The target was a putative transcriptional regulator from the TACK group.

Target sequence: MARRRSRLQIYLDVLKVVASGVHKPTQIMYKCNLSWVPLKEILNSLVDRDLIRVREVGKRRVYEITEKGWNVIRYFDRAFKEMGKLIYVSAK

Starting antibody Fv, with heavy (HC) and light (LC) chains each numbered sequentially: VH: EVQLVESGGGLVKPGGSLRLSCAASGFTFSKAWMNWVRQAPGKGLEWVGRIQTKASGSPTDYAAPVKGRFTISRDDSKNTLYLQMNSLKSEDTAVYYCTTAGGSPPSSDGGDYWGQGTLVTVSS VL: QSVLTQPPSVSGAPGQRVTISCTGSSSDSIAGVAVYWYQQLPGTAPKLIIYGNDLRPSGVPDRFSASKSGPSASLAITGLQAEDEADYYCQSIDYKDIFLLVFGTGTKVTVL

Folding the sequences together gives this model.
């Protein structure tokens, strides 16, 4: 059936969606294919680690990426790119 | 009140060098990513480069047209950002802005800070 | 290098709505990265008016709004006023190298 994502990939998916300018939890749920309870736990963990922040914009609370969160994305993207080269070559 | 004040612009011949400074006040400079953005007369905005915080090791990134010729540095004890420009070309003629803007997360009030700019003219 | 293409100019009468597009070179170029909008009044430094695709900094009127869909972002100005006559730039990061920044080609808004 559907392929399961690793826990790390799910965290990175949520982090990248927030970094793309998606602020509302309902939109994050849709884009990450997550239900509310798992998403709430992930968002709380990312806030606790200062990878995203909650901020008030008018009467709404929105999620935004931090500088630390951006750095995590950049270094993981670089690492995945290098590991992808290795894995691809090996699979040949 | 936040202020960014650029200085060091002027007229220089092709192949020459020039060092720009940007004095910062009114915010925690040491925690900010700092950028240089330029604008040729009558043209659009062009990102030049960025320096991250000292806590991250002050990594720098540059746009392709200036890479290898320009060097960004910072002195947090003086709240000052620097741009060393070498091997200047006529296409480097522009107003140079120092700014917190440029793809980093916005400040807590949602705003970015910009200086007034300093003009660099590269002409024989 | 990534390119963010904007129309060179748009115009409208006072009170009208104008929109400014910002399109990346491919469908993925801005879809996965946040878009920012800057206003530059004549003779002044740019001012941030939209961040995170659609959020306004404090002090920016709500007649400025923005959205992003697929390969394109759009800034809308409703209730167009004389003081809105300026150059407008979109800005994002390079989706292939998020350390690199890209400004749009710029759009002059003229109030008729």
């Amino acid at each position: 059936m559907a392929r399961r994502r690793s826990r790390l990939q799910i965290y990175l998916d949520v982090l990248k969606v927030v970094a793309s300018g998606v602020h509302k939890p309902t939109q994050i749920m849709y884009k990450c294919n997550l239900s509310w309870v798992p998403l709430k736990e992930i968002l709380n963990s990312l806030v606790d680690r200062d990878l995203i922040r909650v901020r008030e914009v008018g009467k709404r609370r929105v999620y935004e990426i931090t500088e630390k969160g951006w750095n995590v994305i950049r270094y993981f993207d670089r690492a995945f790119k290098e590991m992808g080269k290795l894995i691809y070559v090996s699979a040949k | 009140e936040v202020q960014l004040v650029e200085s060091g612009g002027g007229l220089v011949k092709p192949g020459g060098s020039l060092r720009l400074s940007c004095a910062a006040s009114g915010f925690t400079f040491s925690k900010a990513w700092m950028n240089w953005v330029r604008q040729a007369p009558g043209k659009g905005l062009e990102w030049v480069g960025r320096i991250q915080t000292k806590a991250s090791g002050s990594p720098t990134d540059y746009a392709a047209p200036v890479k290898g010729r320009f060097t960004i540095s910072r002195d947090d004890s003086k709240n000052t950002l620097y741009l060393q420009m070498n091997s200047l070309k006529s296409e480097d003629t522009a107003v140079y802005y120092c700014t917190t803007a440029g793809g980093s997360p916005p400040s807590s009030d949602g705003g970015d800070y910009w200086g007034q700019g300093t003009l660099v003219t590269v002409s024989s | 290098q990534s390119v963010l293409t904007q129309p060179p100019s748009v115009s409208g009468a006072p009170g009208q709505r104008v929109t400014i597009s910002c399109t990346g070179s491919s469908s993925d170029s801005i879809a996965g990265v946040a878009v920012y909008w800057y206003q530059q009044l004549p003779g002044t430094a740019p001012k941030l008016i939209i961040y995170g695709n659609d959020l306004r900094p404090s002090g920016v009127p709500d007649r400025f709004s923005a959205s992003k869909s697929g390969p394109s972002a759009s800034l809308a100005i409703t209730g167009l006023q004389a003081e809105d006559e300026a150059d407008y730039y979109c800005q994002s990061i390079d989706y292939k190298d998020i350390f690199l920044l890209v400004f749009g080609t710029g759009t002059k808004v003229t109030v008729l």

All structures and binding outcomes here were computed, with no measurements behind them.

The first variant combined HC R50E and LC D54F. HC R50 had sat near the like-charged target R74, and LC D54 had hydrogen-bonded to target H23. Relative to the starting design, the pair made the predicted interaction far weaker. No reliable pose emerged, so contacts could not explain the loss or assign it to either mutation.

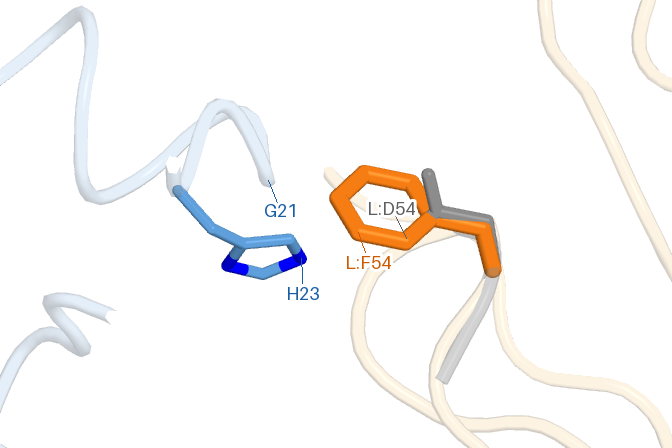
LC D54F laid onto the earlier pose beside target G21 and H23, with the old side chain gray, the new one orange and target residues blue. Only one of the repeated predictions is pictured each time, with dashes for its possible hydrogen bonds; the discussion ignores those that don't recur across predictions.

The next variant paired HC W33K with LC K96D. The tryptophan had rested against target E67 and hydrogen-bonded to it, while the lysine had grazed target K81. Predicted binding resembled that of the running best, still the starting design. In a shifted pose, HC K33 formed a salt bridge with target E67, perhaps replacing one useful contact with another, and LC D96 only brushed target R74.

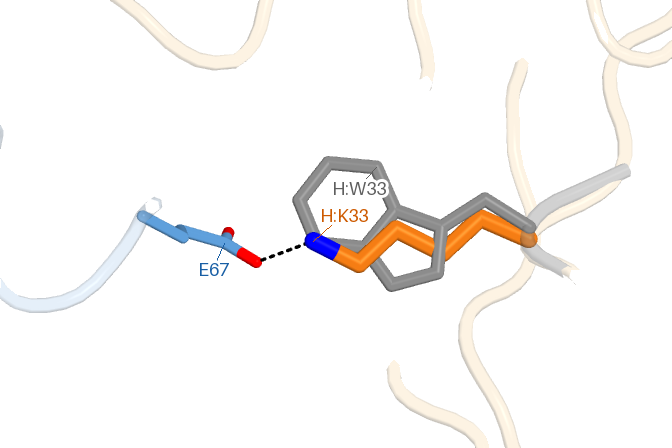
HC W33K beside target E67, with the old binder laid onto the new pose.

LC L55R replaced a CDR-L2 leucine that lay against target H23. With this mutation, modelled affinity was preserved, and the starting design was retained. The arginine approached the like-charged target R60 and the pose moved. New HC contacts with target E67 may have offset lost LC contacts with target S20, H23 and W70.

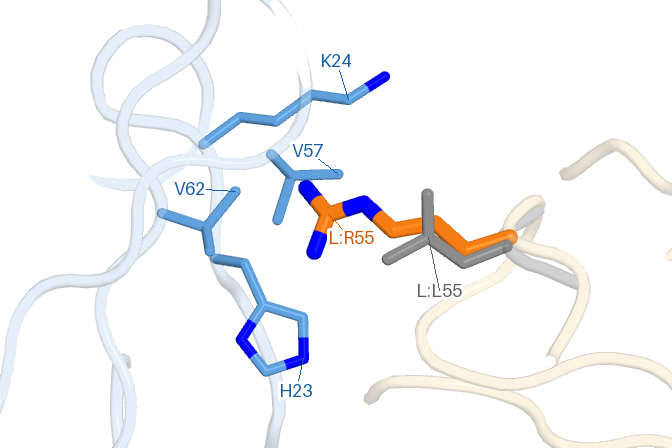
LC L55R among target H23, K24, V57 and V62, with the old binder laid onto the new pose.

HC P105G and LC N53Q changed a proline touching target I65 and W70 and an asparagine hydrogen-bonded to the target S20 backbone. The predicted interaction was neither stronger nor weaker than that of the running best, and neither mutation was kept. The HC G105 backbone bonded to target E67 and LC Q53 leaned on target G21, apparently an even trade.

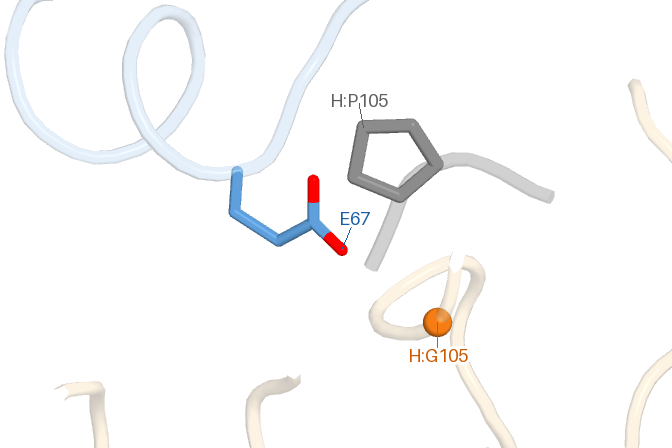
HC P105G near target E67, with the old binder laid onto the new pose.

HC P105T and HC S108D both altered CDR-H3, where the proline had contacted target I65 and W70 and the serine had scarcely reached target R55. Predicted binding surpassed that of the running best, and both mutations were carried forward. HC T105 hydrogen-bonded to target R55 and E64 and, through its backbone, to target R53, while the HC D108 backbone bonded to target R55. The LC also gained contacts with target A19 and W70. Threonine offers a hydroxyl and a backbone NH that proline lacks, which plausibly suited these charged strands, although neither mutation was tested alone.

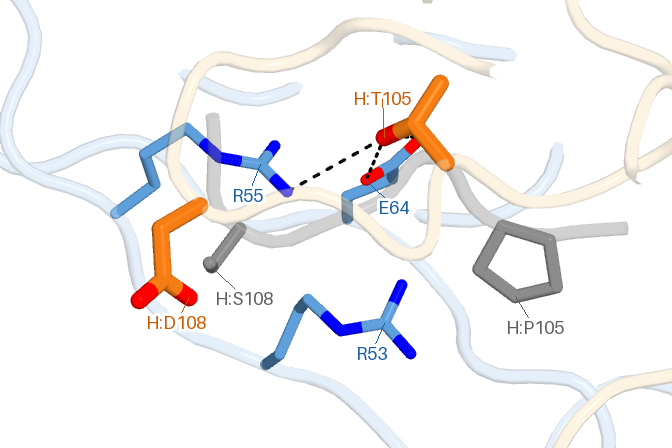
HC P105T and HC S108D with target R53, R55 and E64, the old binder laid onto the new pose.

HC S107G came with LC G32Y. The serine backbone had bonded to target R55, and the glycine had lightly touched target A19, S20 and W70. Computed affinity slipped, and the pair was dropped. HC G107 kept the backbone bond, while LC Y32 merely skimmed target A19 and S20. The contacts explained little, though glycine may have loosened CDR-H3.

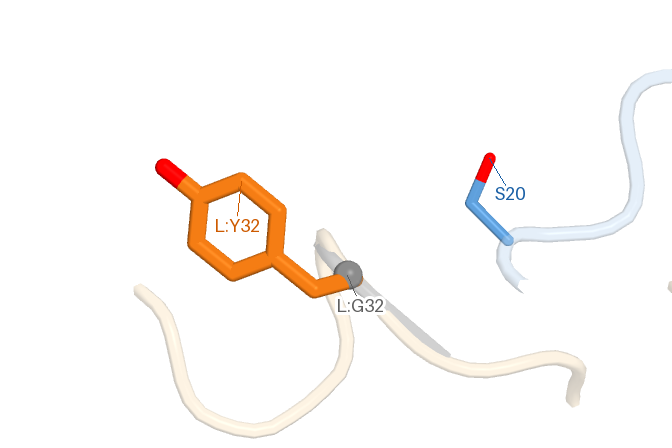
LC G32Y beside target S20.

LC F99L changed a CDR-L3 phenylalanine seated against target W70 and R74. It made the predicted interaction stronger, and this variant became the running best. Leucine touched the same two residues, so the gain presumably came from a better fit of the smaller side chain against the indole ring and the arginine's aliphatic stem.

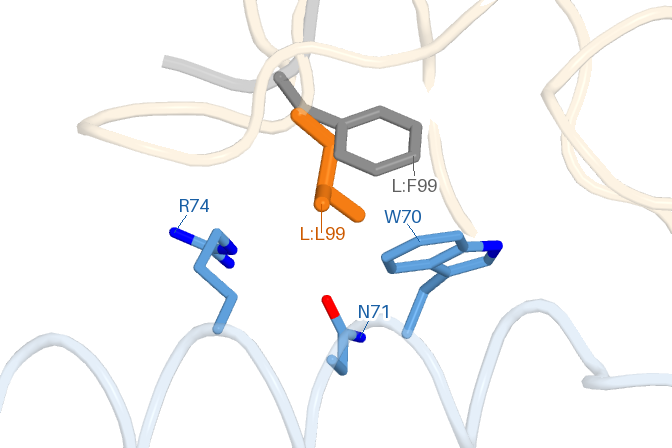
LC F99L with target W70, N71 and R74.

HC S104D and LC L55N replaced residues resting on target T66 and H23, respectively. Predicted binding trailed far behind that of the running best, which stayed in place. The complex could not be modelled with confidence, leaving no contacts to interpret.

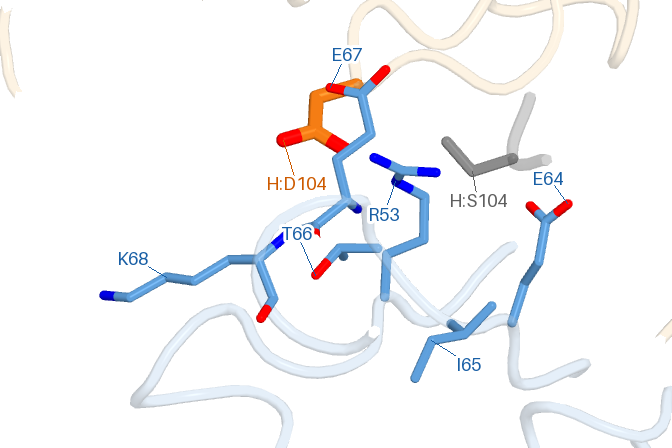
HC S104D laid onto the earlier pose, near target R53 and E64 through K68.

LC L55I and LC L99I exchanged two leucines for their isomer, the first touching target H23 and the second target W70 and R74. Expected affinity fell, so both leucines stayed. LC I55 reached target V57 and V62 as well as H23, and LC I99 kept its partners, but HC S104 lost contact with target T66. Branching nearer the backbone may have fitted less well at either site.

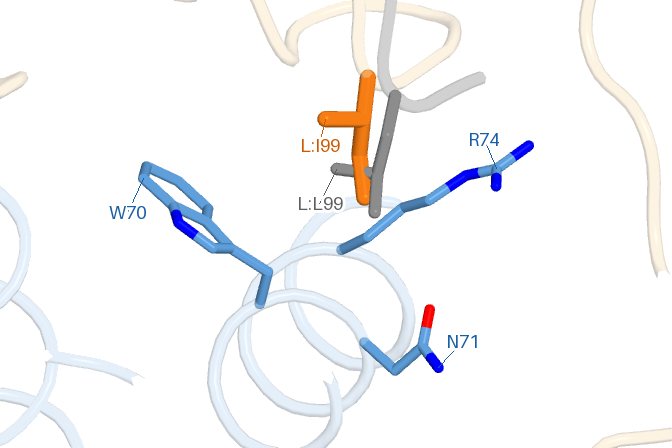
LC L99I with target W70, N71 and R74.

LC L99V shortened the leucine lying against target W70 and R74. Relative to the running best, it made the modelled interaction far weaker and was discarded. Valine touched target W70 and N71 but no longer R74. HC contacts with target N71 and the bond from HC T105 to target R53 disappeared, despite new HC bonds to target E67 and R53. Leucine's reach probably helped seat both chains.

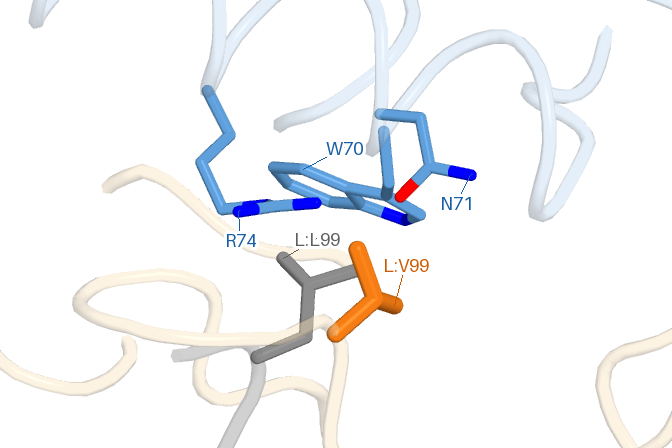
LC L99V with target W70, N71 and R74.

HC Q52H replaced a CDR-H2 glutamine that hydrogen-bonded to target N71. Predicted binding fell far short of the running best, and the glutamine was retained. Histidine only grazed target E67, and HC W33, S104 and T105 lost contacts with target N71, T66 and R53, respectively. The stiffer ring likely could not reproduce glutamine's bonding geometry.

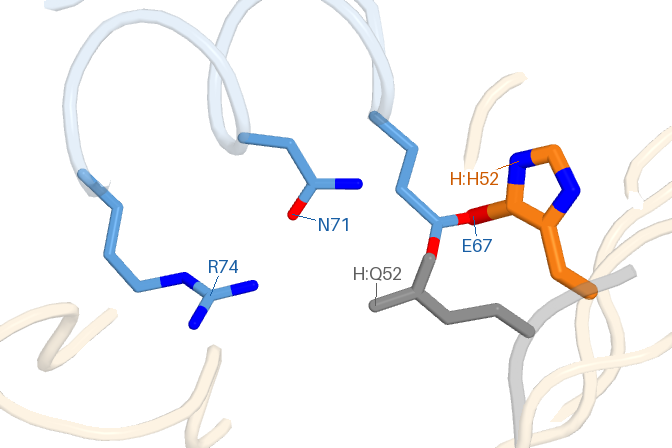
HC Q52H near target E67, N71 and R74.

HC W33S was combined with HC G103P. The tryptophan had by then settled against target E67 and N71, and the glycine backbone had bonded to target W70. Computed affinity climbed, and both mutations joined the running best. HC S33 hydrogen-bonded to target E67, while HC P103 kept the backbone bond and nestled against target E67 and W70. Target E67 also gained a salt bridge with HC R50 and contact with HC Q52. Serine may have opened room around the glutamate while proline stiffened the loop, but their contributions were not separated.

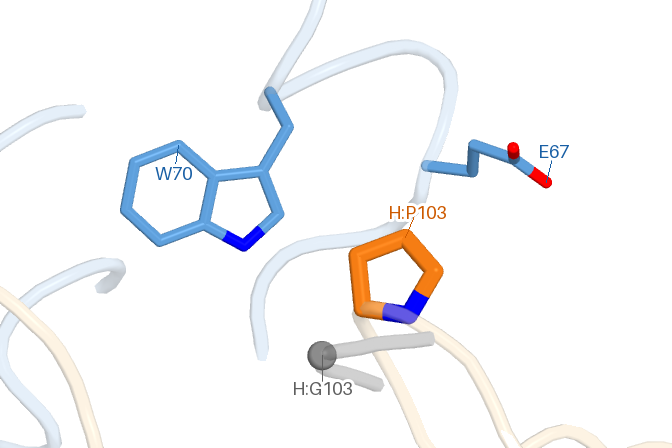
HC G103P with target E67 and W70.

LC L55N, this time alone, replaced the leucine lying against target H23. It made the predicted interaction weaker and was not kept. Asparagine still touched target H23, and the LC D97 backbone gained a bond to target R78, so the contacts did not account for the decline. Leucine may simply have covered the histidine ring better.

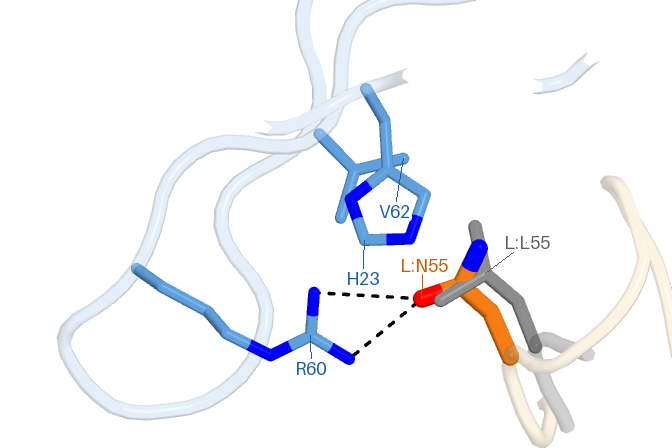
LC L55N near target H23, R60 and V62.

HC S104D was then paired with LC L55E, at positions that had contacted target T66 and H23. Modelled binding lagged far behind that of the running best, and both were dropped. LC E55 touched and hydrogen-bonded to target H23. HC D104 kept contact with target T66 and bonded to the target E67 backbone, but sat close to that residue's negative charge. HC P103 lost its bond to target W70, and HC T105 lost bonds to target R55 and E64. Repulsion plausibly disturbed CDR-H3, consistent with both variants carrying HC S104D, though it was never tested alone.

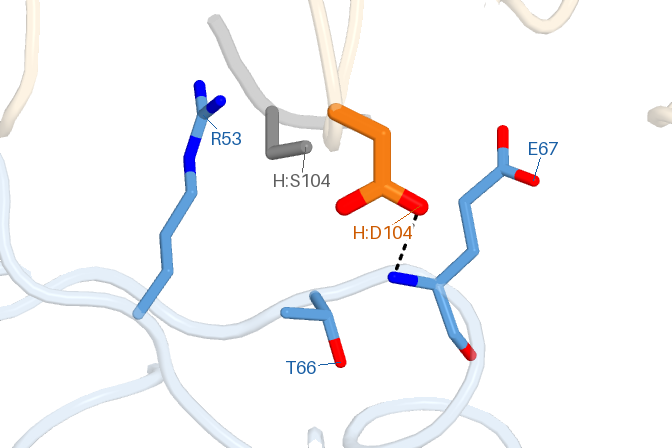
HC S104D with target R53, T66 and E67, the old binder laid onto the new pose.

HC R50Y and HC S107E replaced an arginine salt-bridged to target E67 and a serine whose backbone bonded to target R55. Predicted affinity declined, leaving the running best unchanged. HC E107 kept the backbone bond, but HC Y50 only brushed target R74, and HC T105 and LC Y36 each lost a bond to target E64. Losing these bonds and the salt bridge was the likely cost.

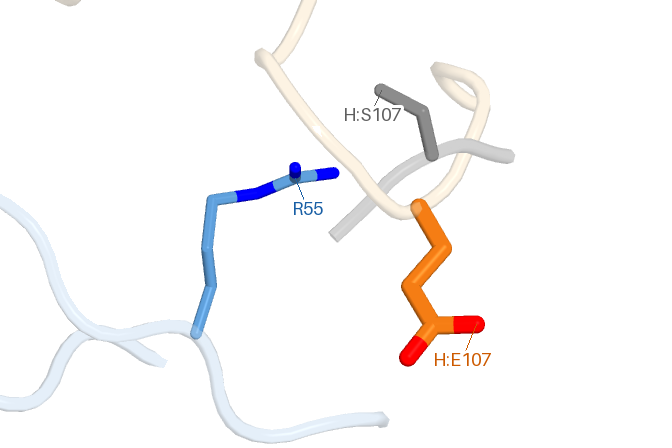
HC S107E beside target R55.

The overall best design carried HC W33S, G103P, P105T and S108D with LC F99L. It had a confidently modelled interface and was predicted to bind far better than the start.

Final sequence: VH: EVQLVESGGGLVKPGGSLRLSCAASGFTFSKASMNWVRQAPGKGLEWVGRIQTKASGSPTDYAAPVKGRFTISRDDSKNTLYLQMNSLKSEDTAVYYCTTAGPSTPSDDGGDYWGQGTLVTVSS VL: QSVLTQPPSVSGAPGQRVTISCTGSSSDSIAGVAVYWYQQLPGTAPKLIIYGNDLRPSGVPDRFSASKSGPSASLAITGLQAEDEADYYCQSIDYKDILLLVFGTGTKVTVL

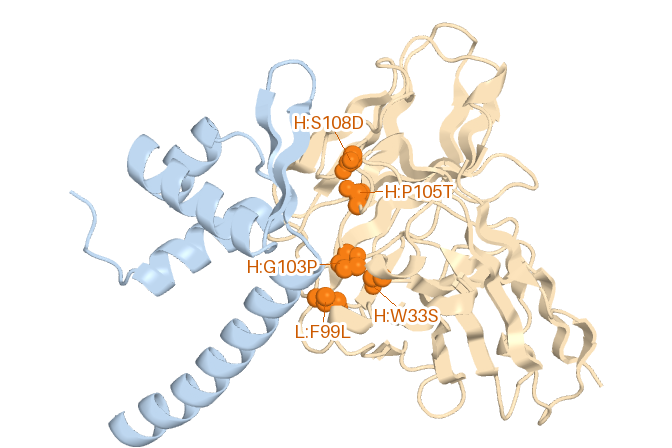
The final complex, with the target pale blue, the binder pale orange and side chains that differ from the start as orange spheres.

The predictions favored nonpolar side chains around target W70, supplied by HC P103 and LC V33, I93, Y95 and L99. At LC 99, leucine did better than the larger phenylalanine or the shorter valine. Target R53, R55 and E64 were best met by hydrogen bonds from HC T105, the nearby CDR-H3 backbone and LC Y36. Around target E67, the favored arrangement was a small hydroxyl residue at HC 33, arginine at HC 50 and glutamine at HC 52. LC D54 and L55 held target H23, while LC A34, N53 and K68 bonded to the target backbone from A19 to G21.

The predictions argued most directly against valine at LC 99, histidine at HC 52 and asparagine at LC 55. Less certainly, because these came in pairs, they also disfavored placing an acid at HC 104 beside target E67 and replacing HC R50.